The target was a YdhG-like domain-containing protein from Dactylosporangium. Its site combined helical surfaces, bearing small hydrophobic side chains, histidines and glutamates, with a neighbouring polar, acidic loop.

Target sequence: MTGDGEPSGFEELLAEHCASIGALTRHLREVILAARPDLTERVYRGWPGLGFHHPSRGCIAAVYPARDHVSVGFEHGADLPDPHGLLEGTGRRLRYLRFKPDDSAPTHEHLIEYLALATA

The starting binder was a nanobody: QVQLQESGGGLVQAGGSLRLSCAASGITFPKNWMAWYRQTPGKQRERIAIIYWTGYKQYVDSVKGRFTISRDDAKNTMYLQMNSLIPEDTAVYYCNLKILYGVRVEEFWGRGTQVTVSS

Folding the sequences together gives this model.
Amino acid sequence: MTGDGEPSGFEELLAEHCASIGALTRHLREVILAARPDLTERVYRGWPGLGFHHPSRGCIAAVYPARDHVSVGFEHGADLPDPHGLLEGTGRRLRYLRFKPDDSAPTHEHLIEYLALATA
Amino acid sequence: QVQLQESGGGLVQAGGSLRLSCAASGITFPKNWMAWYRQTPGKQRERIAIIYWTGYKQYVDSVKGRFTISRDDAKNTMYLQMNSLIPEDTAVYYCNLKILYGVRVEEFWGRGTQVTVSS
């Protein structure tokens, strides 16, 4: 963690995206840190994103900014309950929530609920 | 203890504007979000705007471009600027506060303020 309050490489991650995607990514990061202060951040380079890691359980979730949305992926999302039907993805393990700057849903409270489920 | 007080409601002509305020007291936690809900008789309460501690905002489609939510953290007060009002905006408007503590959320409501838009 750097002394400026954001992880090293985070500004570079956002530089490839428009202001609205940057703002949403920063907000979702703050929600995750507030809900799960036990997680540590890592900026990924291969599949650009911001990972959130538990000391003993590894990656719990990651934020992936894209051209017109931001996804929050759950590494073992296929095993998660989906009480609101909001999880997307068809792969073996990864599931994600998709957020768009102009949408009223999913609510960012939904994100908190899925974060709690991810380590239950 | 947390208390929410709405003000600024009233009667206004169609096309006019109102500014609602919600003063919050008893808040000691910085991670919170506030929202405006509205309710017409016989219908469920609808969330129309949210503002988070980060400044991030969400609106439902029916108010986008006409209503602006804002907050003043120094005064613990949330606002709703309502422009280009139409009779369909007539409702009781409620202030809502949610406080984040880990993955738990506590919720608080104001008593509501009436907004009436006449044609």

Residues are numbered sequentially along each chain, not by an antibody scheme. All structures and outcomes came from computation, and none was measured in the laboratory. Each variant was made from the running best, initially the starting nanobody, and compared with it.

## Variant 1: Thr54Leu

In the binder's CDR2 loop, Thr54 hydrogen-bonded to target His27 and packed against both it and Glu30. With leucine there, the nanobody was predicted to bind far worse. Leucine kept the packing but could not form the bond, suggesting that greasy contact was a poor substitute for a small polar group.

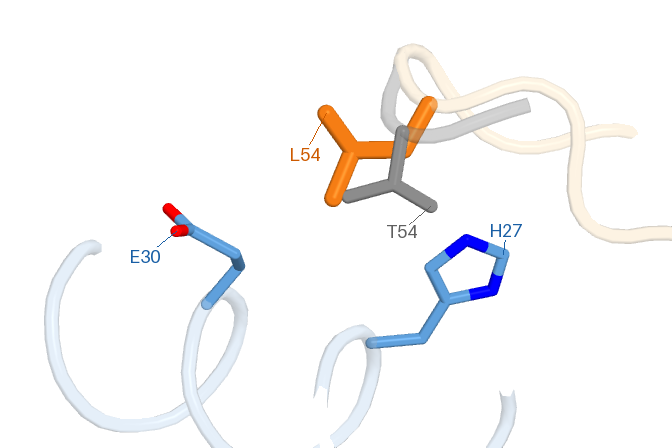
Thr54Leu beside target His27 and Glu30, with the old side chain gray, the new one orange and target residues blue. Each close-up shows one of several predicted models, with close polar atoms joined by dashes; the discussion ignores those that don't recur across predictions.

## Variant 2: Gln58Lys

Lysine replaced CDR2's Gln58, which hydrogen-bonded to the backbone of target Asp103. Predicted binding was far worse. The complex could not be modelled confidently, so contacts could not explain why a positive charge fared badly near an acidic loop.

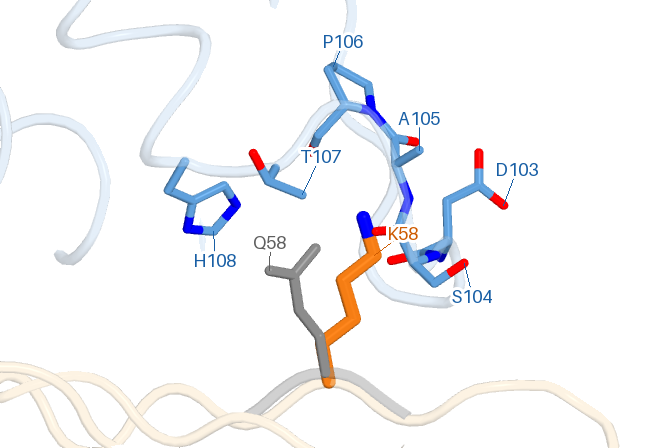
Gln58Lys laid onto the earlier design's pose, near target Asp103 through His108.

## Variant 3: Trp53Ile

Trp53 of CDR2 lay against target Val31 and Ala34. Swapping it for isoleucine gave a variant predicted to bind much worse. No reliable binding arrangement emerged; perhaps these small hydrophobic residues needed a broad ring to cover them.

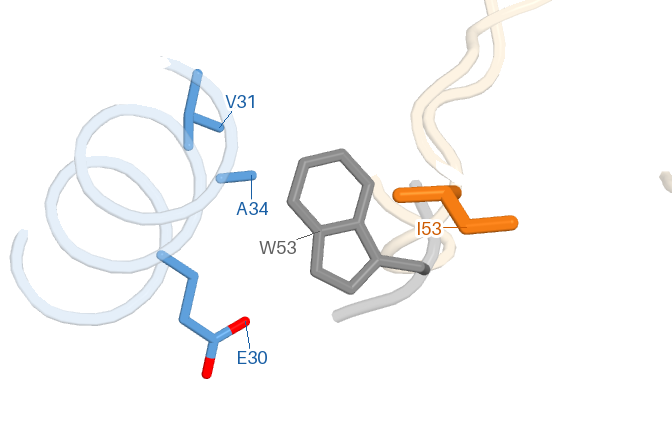
Trp53Ile with target Glu30, Val31 and Ala34.

## Variant 4: Tyr56Leu and Val105Ile

Leucine replaced CDR2's Tyr56, which touched target Ala23, Leu24, His27 and His108, while isoleucine replaced CDR3's Val105, which grazed target Glu109. The pair was predicted to bind far worse. Ile105 reached target Glu109 and Ile112, but Leu56 retained only His27, and binder Tyr52 lost its bond to the target backbone. The lost aromatic coverage was the likelier cause, though neither swap was tested alone.

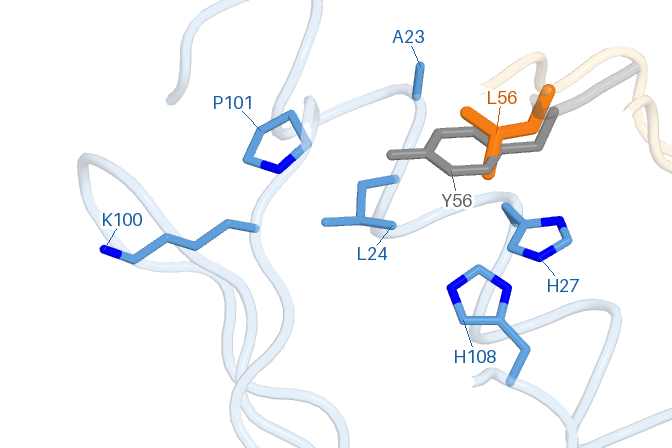
Tyr56Leu with target Ala23, Leu24, His27 and His108.

## Variant 5: Thr54Ile

Binder Thr54, the hydrogen-bond partner of target His27, became isoleucine. This variant was predicted to bind much worse, and its placement on the target was uncertain. Isoleucine shares threonine's branching but lacks its hydroxyl, so branching alone was apparently insufficient.

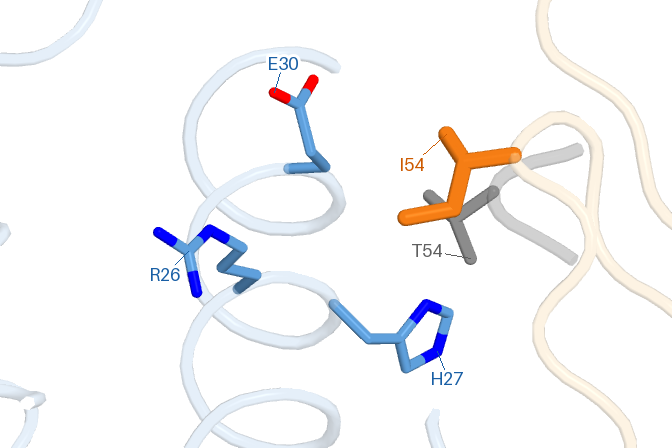
Thr54Ile near target Arg26, His27 and Glu30.

## Variant 6: Thr54His

Histidine took the place of binder Thr54 against target His27 and Glu30. The prediction was for far worse binding. His54 preserved both the packing and a hydrogen bond to His27, although binder Gln58 lost its bond to target Asp103. Size probably mattered alongside polarity, with the larger ring shifting the loop.

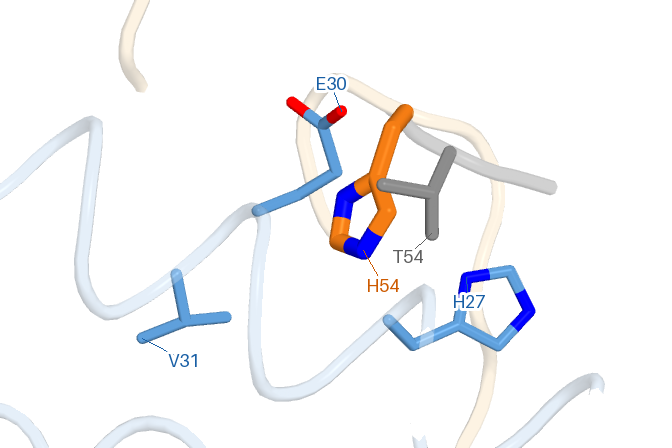
Thr54His with target His27, Glu30 and Val31.

## Variant 7: Tyr52Met

CDR2's Tyr52 rested on target His27 and His108 and hydrogen-bonded to the latter's backbone. The methionine variant was predicted to bind far worse. It still touched both histidines but lost the bond, and new contacts from binder Trp33, Arg47 and Ile50 did not compensate. A rigid ring carrying a hydroxyl seemed to suit this spot.

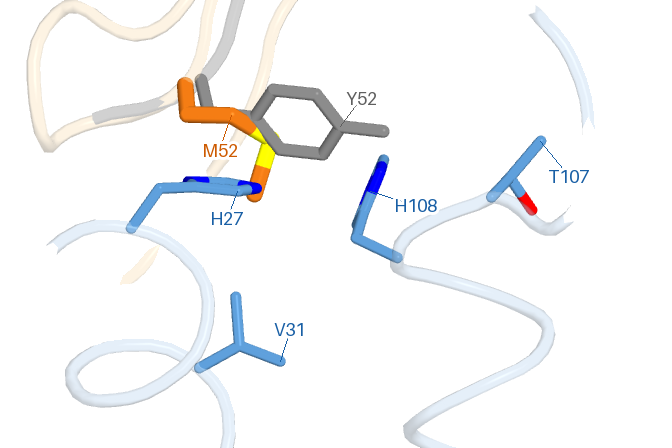
Tyr52Met among target His27, Val31, Thr107 and His108.

## Variant 8: Ile50Glu and Val105Ile

CDR2's Ile50, which had no consistent target contact, became glutamate, and binder Val105, just brushing target Glu109, became isoleucine. The result was predicted to bind better and became the running best, carrying both swaps forward. Ile105 packed against target Glu109 and Ile112, while Glu50 found no steady partner. Isoleucine's extra reach was a plausible explanation, but the two contributions could not be separated.

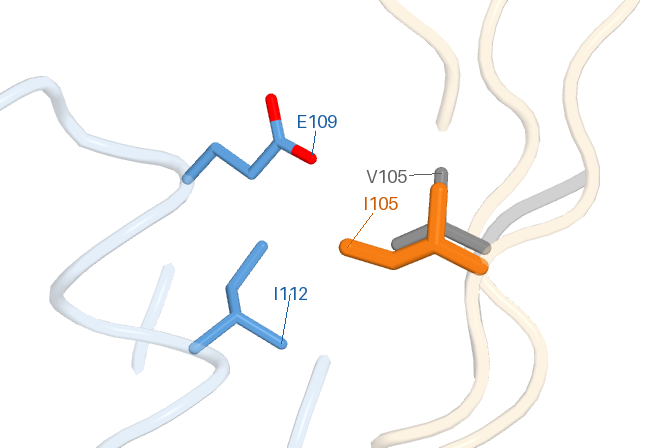
Val105Ile beside target Glu109 and Ile112.

## Variant 9: Tyr56Leu and Lys98Gln

Binder Tyr56, whose broad packing now included a hydrogen bond to the backbone of target Pro101, became leucine. CDR3's Lys98, salt-bridged to target Glu109, became glutamine. Together the swaps made predicted binding much worse. Leu56 again touched only target His27, and Gln98 offered a neutral hydrogen bond in place of the charge pair. Either loss could have been responsible.

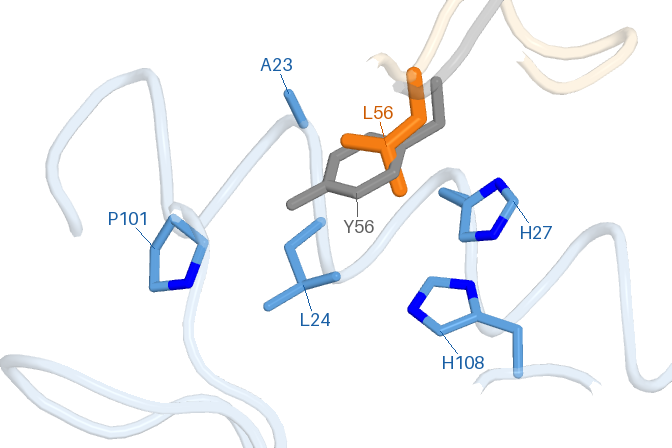
Tyr56Leu near target Ala23, Leu24, His27, Pro101 and His108.

## Variant 10: Tyr56Arg

Arginine replaced binder Tyr56, which spanned target Ala23, Leu24, His27 and His108. The nanobody was predicted to bind far worse. Arg56 kept most contacts, including the bond to target Pro101, but lost Ala23. That modest change hardly explained the drop, hinting that the ring's shape or neutrality mattered.

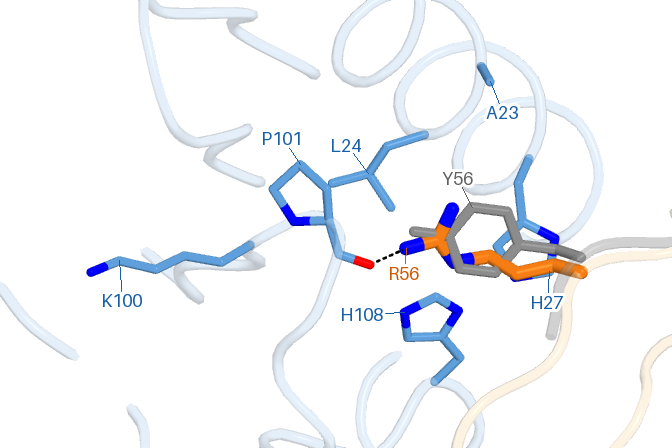
Tyr56Arg with target Ala23, Leu24, His27, Lys100, Pro101 and His108.

## Variant 11: Gly102Asp

Gly102 in CDR3 only skimmed target Ala34 and Ala35. With aspartate there, the design was predicted to bind worse. Asp102 made no closer contact, and binder Val103 lost its packing on Ala35. The charge may have been ill-suited to this nonpolar patch, or the loop may have needed glycine's flexibility.

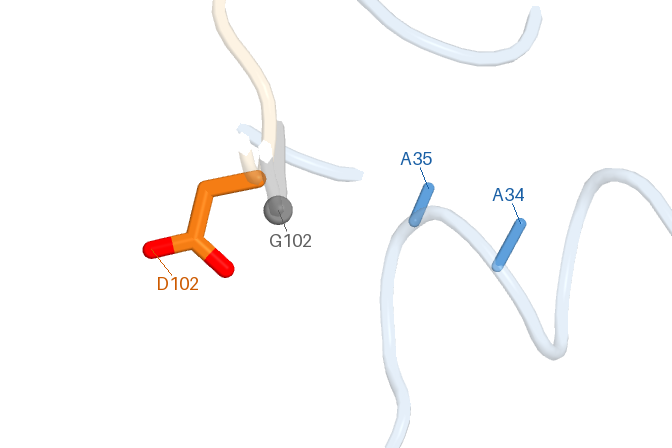
Gly102Asp beside target Ala34 and Ala35.

## Variant 12: Gln58Asn

Binder Gln58, bonded to the backbone of target Asp103 and now also touching His108, was shortened to asparagine. The variant was predicted to bind about as well, and the running best stayed unchanged. Asn58 made only glancing contacts, which suggested that glutamine's hydrogen bond contributed little.

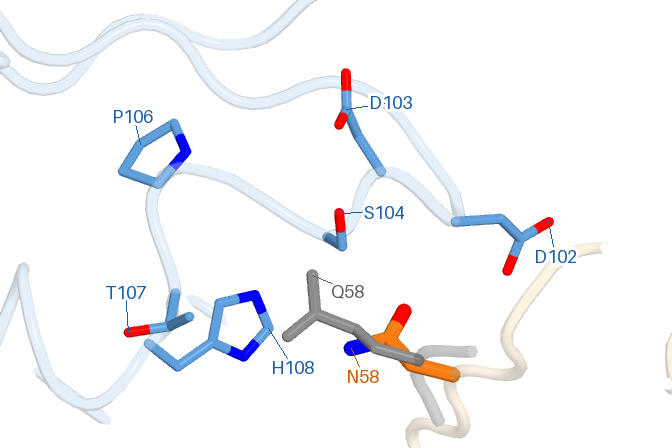
Gln58Asn near target Asp102, Asp103 and His108.

## Variant 13: Trp33Phe

In CDR1, Trp33 leaned on target Glu109 and Ile112. Swapping in phenylalanine produced a new running best, predicted to bind better. Phe33 kept both partners, and the binder's framework residue Arg47 gained contact with target Thr107, although binder Glu50 now lay near the like-charged Glu109. The smaller ring may have let the surfaces settle together more comfortably.

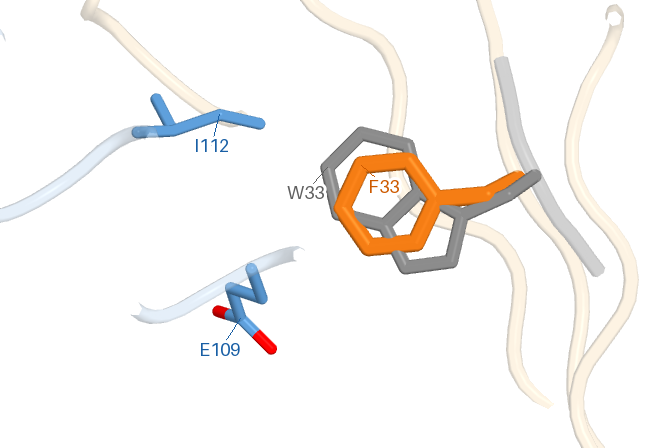
Trp33Phe against target Glu109 and Ile112.

## Variant 14: Gln58Pro

Binder Gln58, at this stage hydrogen-bonded to the backbones of target Asp103 and His108, became proline. Predicted binding was better, and the swap joined the running best. Pro58 nestled against target Asp102, Asp103, Ser104 and His108. Binder Glu50 gained hydrogen bonds to target Ser104 and Thr107 and no longer crowded Glu109. Binder Arg47 also gained a bond to Ser104, while binder Lys64 lost its bond to Asp102. The compact ring probably fitted the target loop in a way that helped its polar neighbours engage.

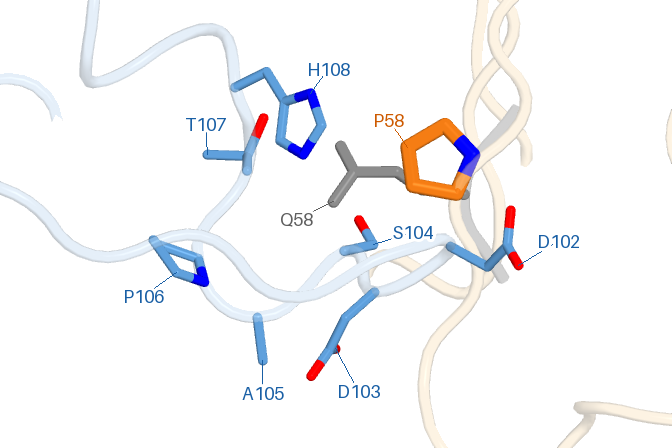
Gln58Pro along target Asp102 through His108.

## Variant 15: Thr54Ile

Isoleucine replaced binder Thr54, still bonded to target His27, in the updated running best. Once more it was predicted to bind far worse. Ile54 touched target His27 and Glu30 without a hydrogen bond, and binder Arg47 and Glu50 lost their bonds to target Ser104. Threonine may therefore have helped position the wider interface.

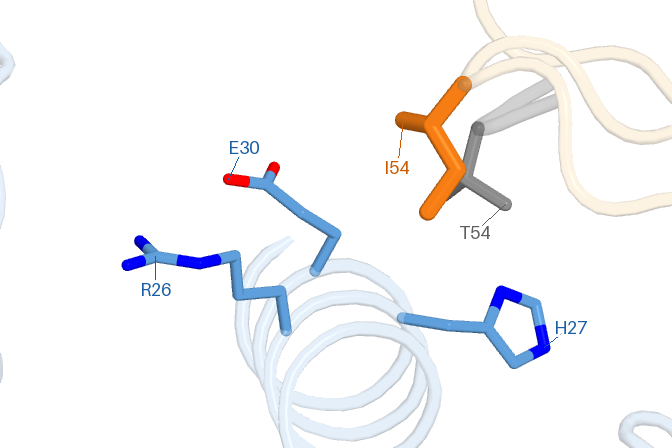
Thr54Ile with target Arg26, His27 and Glu30.

## Variant 16: Phe33Tyr and Glu50Asp

Binder Phe33, lying on target Glu109 and Ile112, became tyrosine, and binder Glu50, bonded to target Ser104 and Thr107, became aspartate. This combination was predicted to bind much worse. Tyr33 hydrogen-bonded to Glu109 but left Ile112, Asp50 scarcely reached Ser104, and binder Tyr52 lost its bonds to the target backbone. The shorter acid, the added hydroxyl or both may have disturbed the fit.

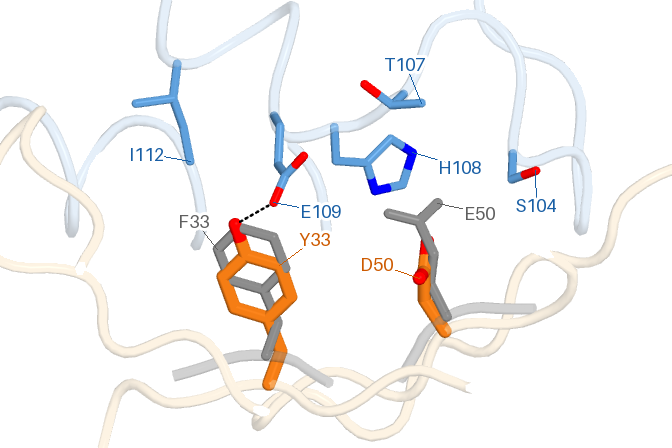
Phe33Tyr and Glu50Asp with target Ser104, Thr107, Glu109 and Ile112.

## Variant 17: Tyr52Lys

Lysine replaced binder Tyr52, which touched target His27 and His108 and now bonded to the backbones of His108 and Glu109. Far worse binding was predicted. There was no trustworthy model of the complex, but the result, like that for methionine, suggested that a flexible chain could not stand in for this ring.

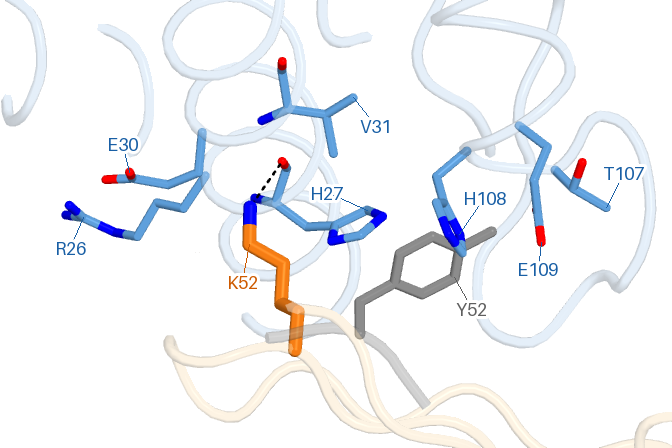
Tyr52Lys near target His27, His108 and Glu109.

## Variant 18: Glu50His

Binder Glu50, the partner of target Ser104 and Thr107, was swapped for histidine. The variant was predicted to bind far worse. His50 and binder Arg47 both abandoned Ser104 for target Asp103, and binder Phe33 lost target Ile112. The network around glutamate seemed more valuable than its replacement, despite a new salt bridge from Arg47.

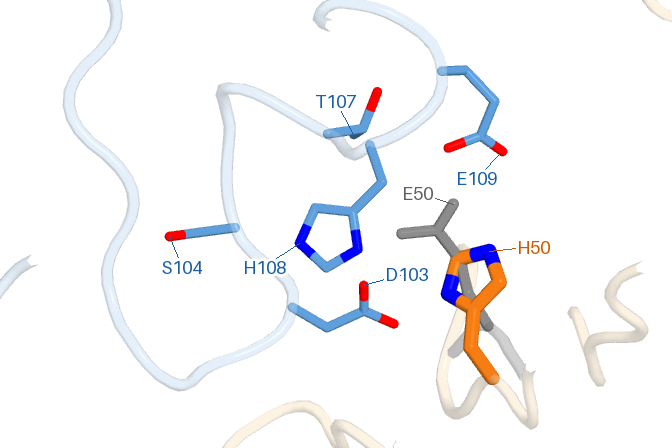
Glu50His with target Asp103, Ser104 and Thr107.

## Variant 19: Phe33Gln and Lys98Glu

Glutamine replaced binder Phe33, which covered target Glu109 and Ile112, and glutamate replaced binder Lys98, the salt-bridge partner of Glu109. The design was predicted to bind much worse. Gln33 touched target His108 instead, and Glu98 set a negative charge beside Glu109. Repulsion and lost hydrophobic packing were both plausible causes.

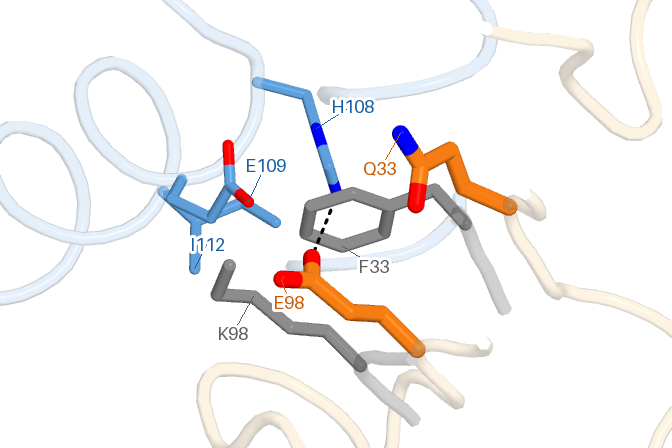
Lys98Glu and Phe33Gln near target His108, Glu109 and Ile112.

## The resulting design

Variant 14 was the best overall. It carried Trp33Phe, Ile50Glu, Gln58Pro and Val105Ile, had a confidently modelled interface, and was predicted to bind far better than the starting nanobody.

Final sequence: QVQLQESGGGLVQAGGSLRLSCAASGITFPKNFMAWYRQTPGKQRERIAEIYWTGYKPYVDSVKGRFTISRDDAKNTMYLQMNSLIPEDTAVYYCNLKILYGVRIEEFWGRGTQVTVSS

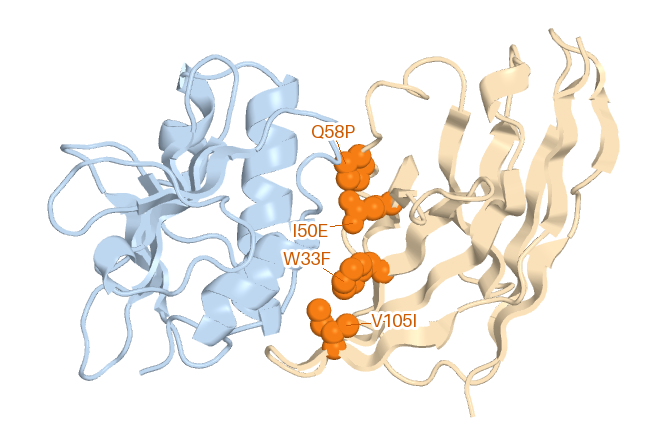
The whole final complex, with the target pale blue, the binder pale orange and side chains that differ from the start as orange spheres.

## What this target wanted from a binder

Against the target's helices, the predictions favored an aromatic CDR2: Tyr52 and Tyr56 around target His27 and His108, and Trp53 over target Val31 and Ala34. Binder position 54 did best with small, polar threonine. Along the target loop, they favored compact proline at binder position 58 and glutamate at 50, long enough to bond with target Ser104 and Thr107.

Around target Glu109 and Ile112, the favored binder had phenylalanine at 33, a positive lysine at 98 and isoleucine at 105, though the last two positions were only changed alongside others. Binder Leu100 and Val103 added hydrophobic contacts but were never varied.

The predictions argued against replacing the binder's CDR2 aromatics with non-aromatic chains, enlarging residue 54, or placing histidine at 50, lysine at 58 or aspartate at 102. Less certainly, they disfavored more polar residues at 33, a shorter acid at 50 and loss of the positive charge facing target Glu109.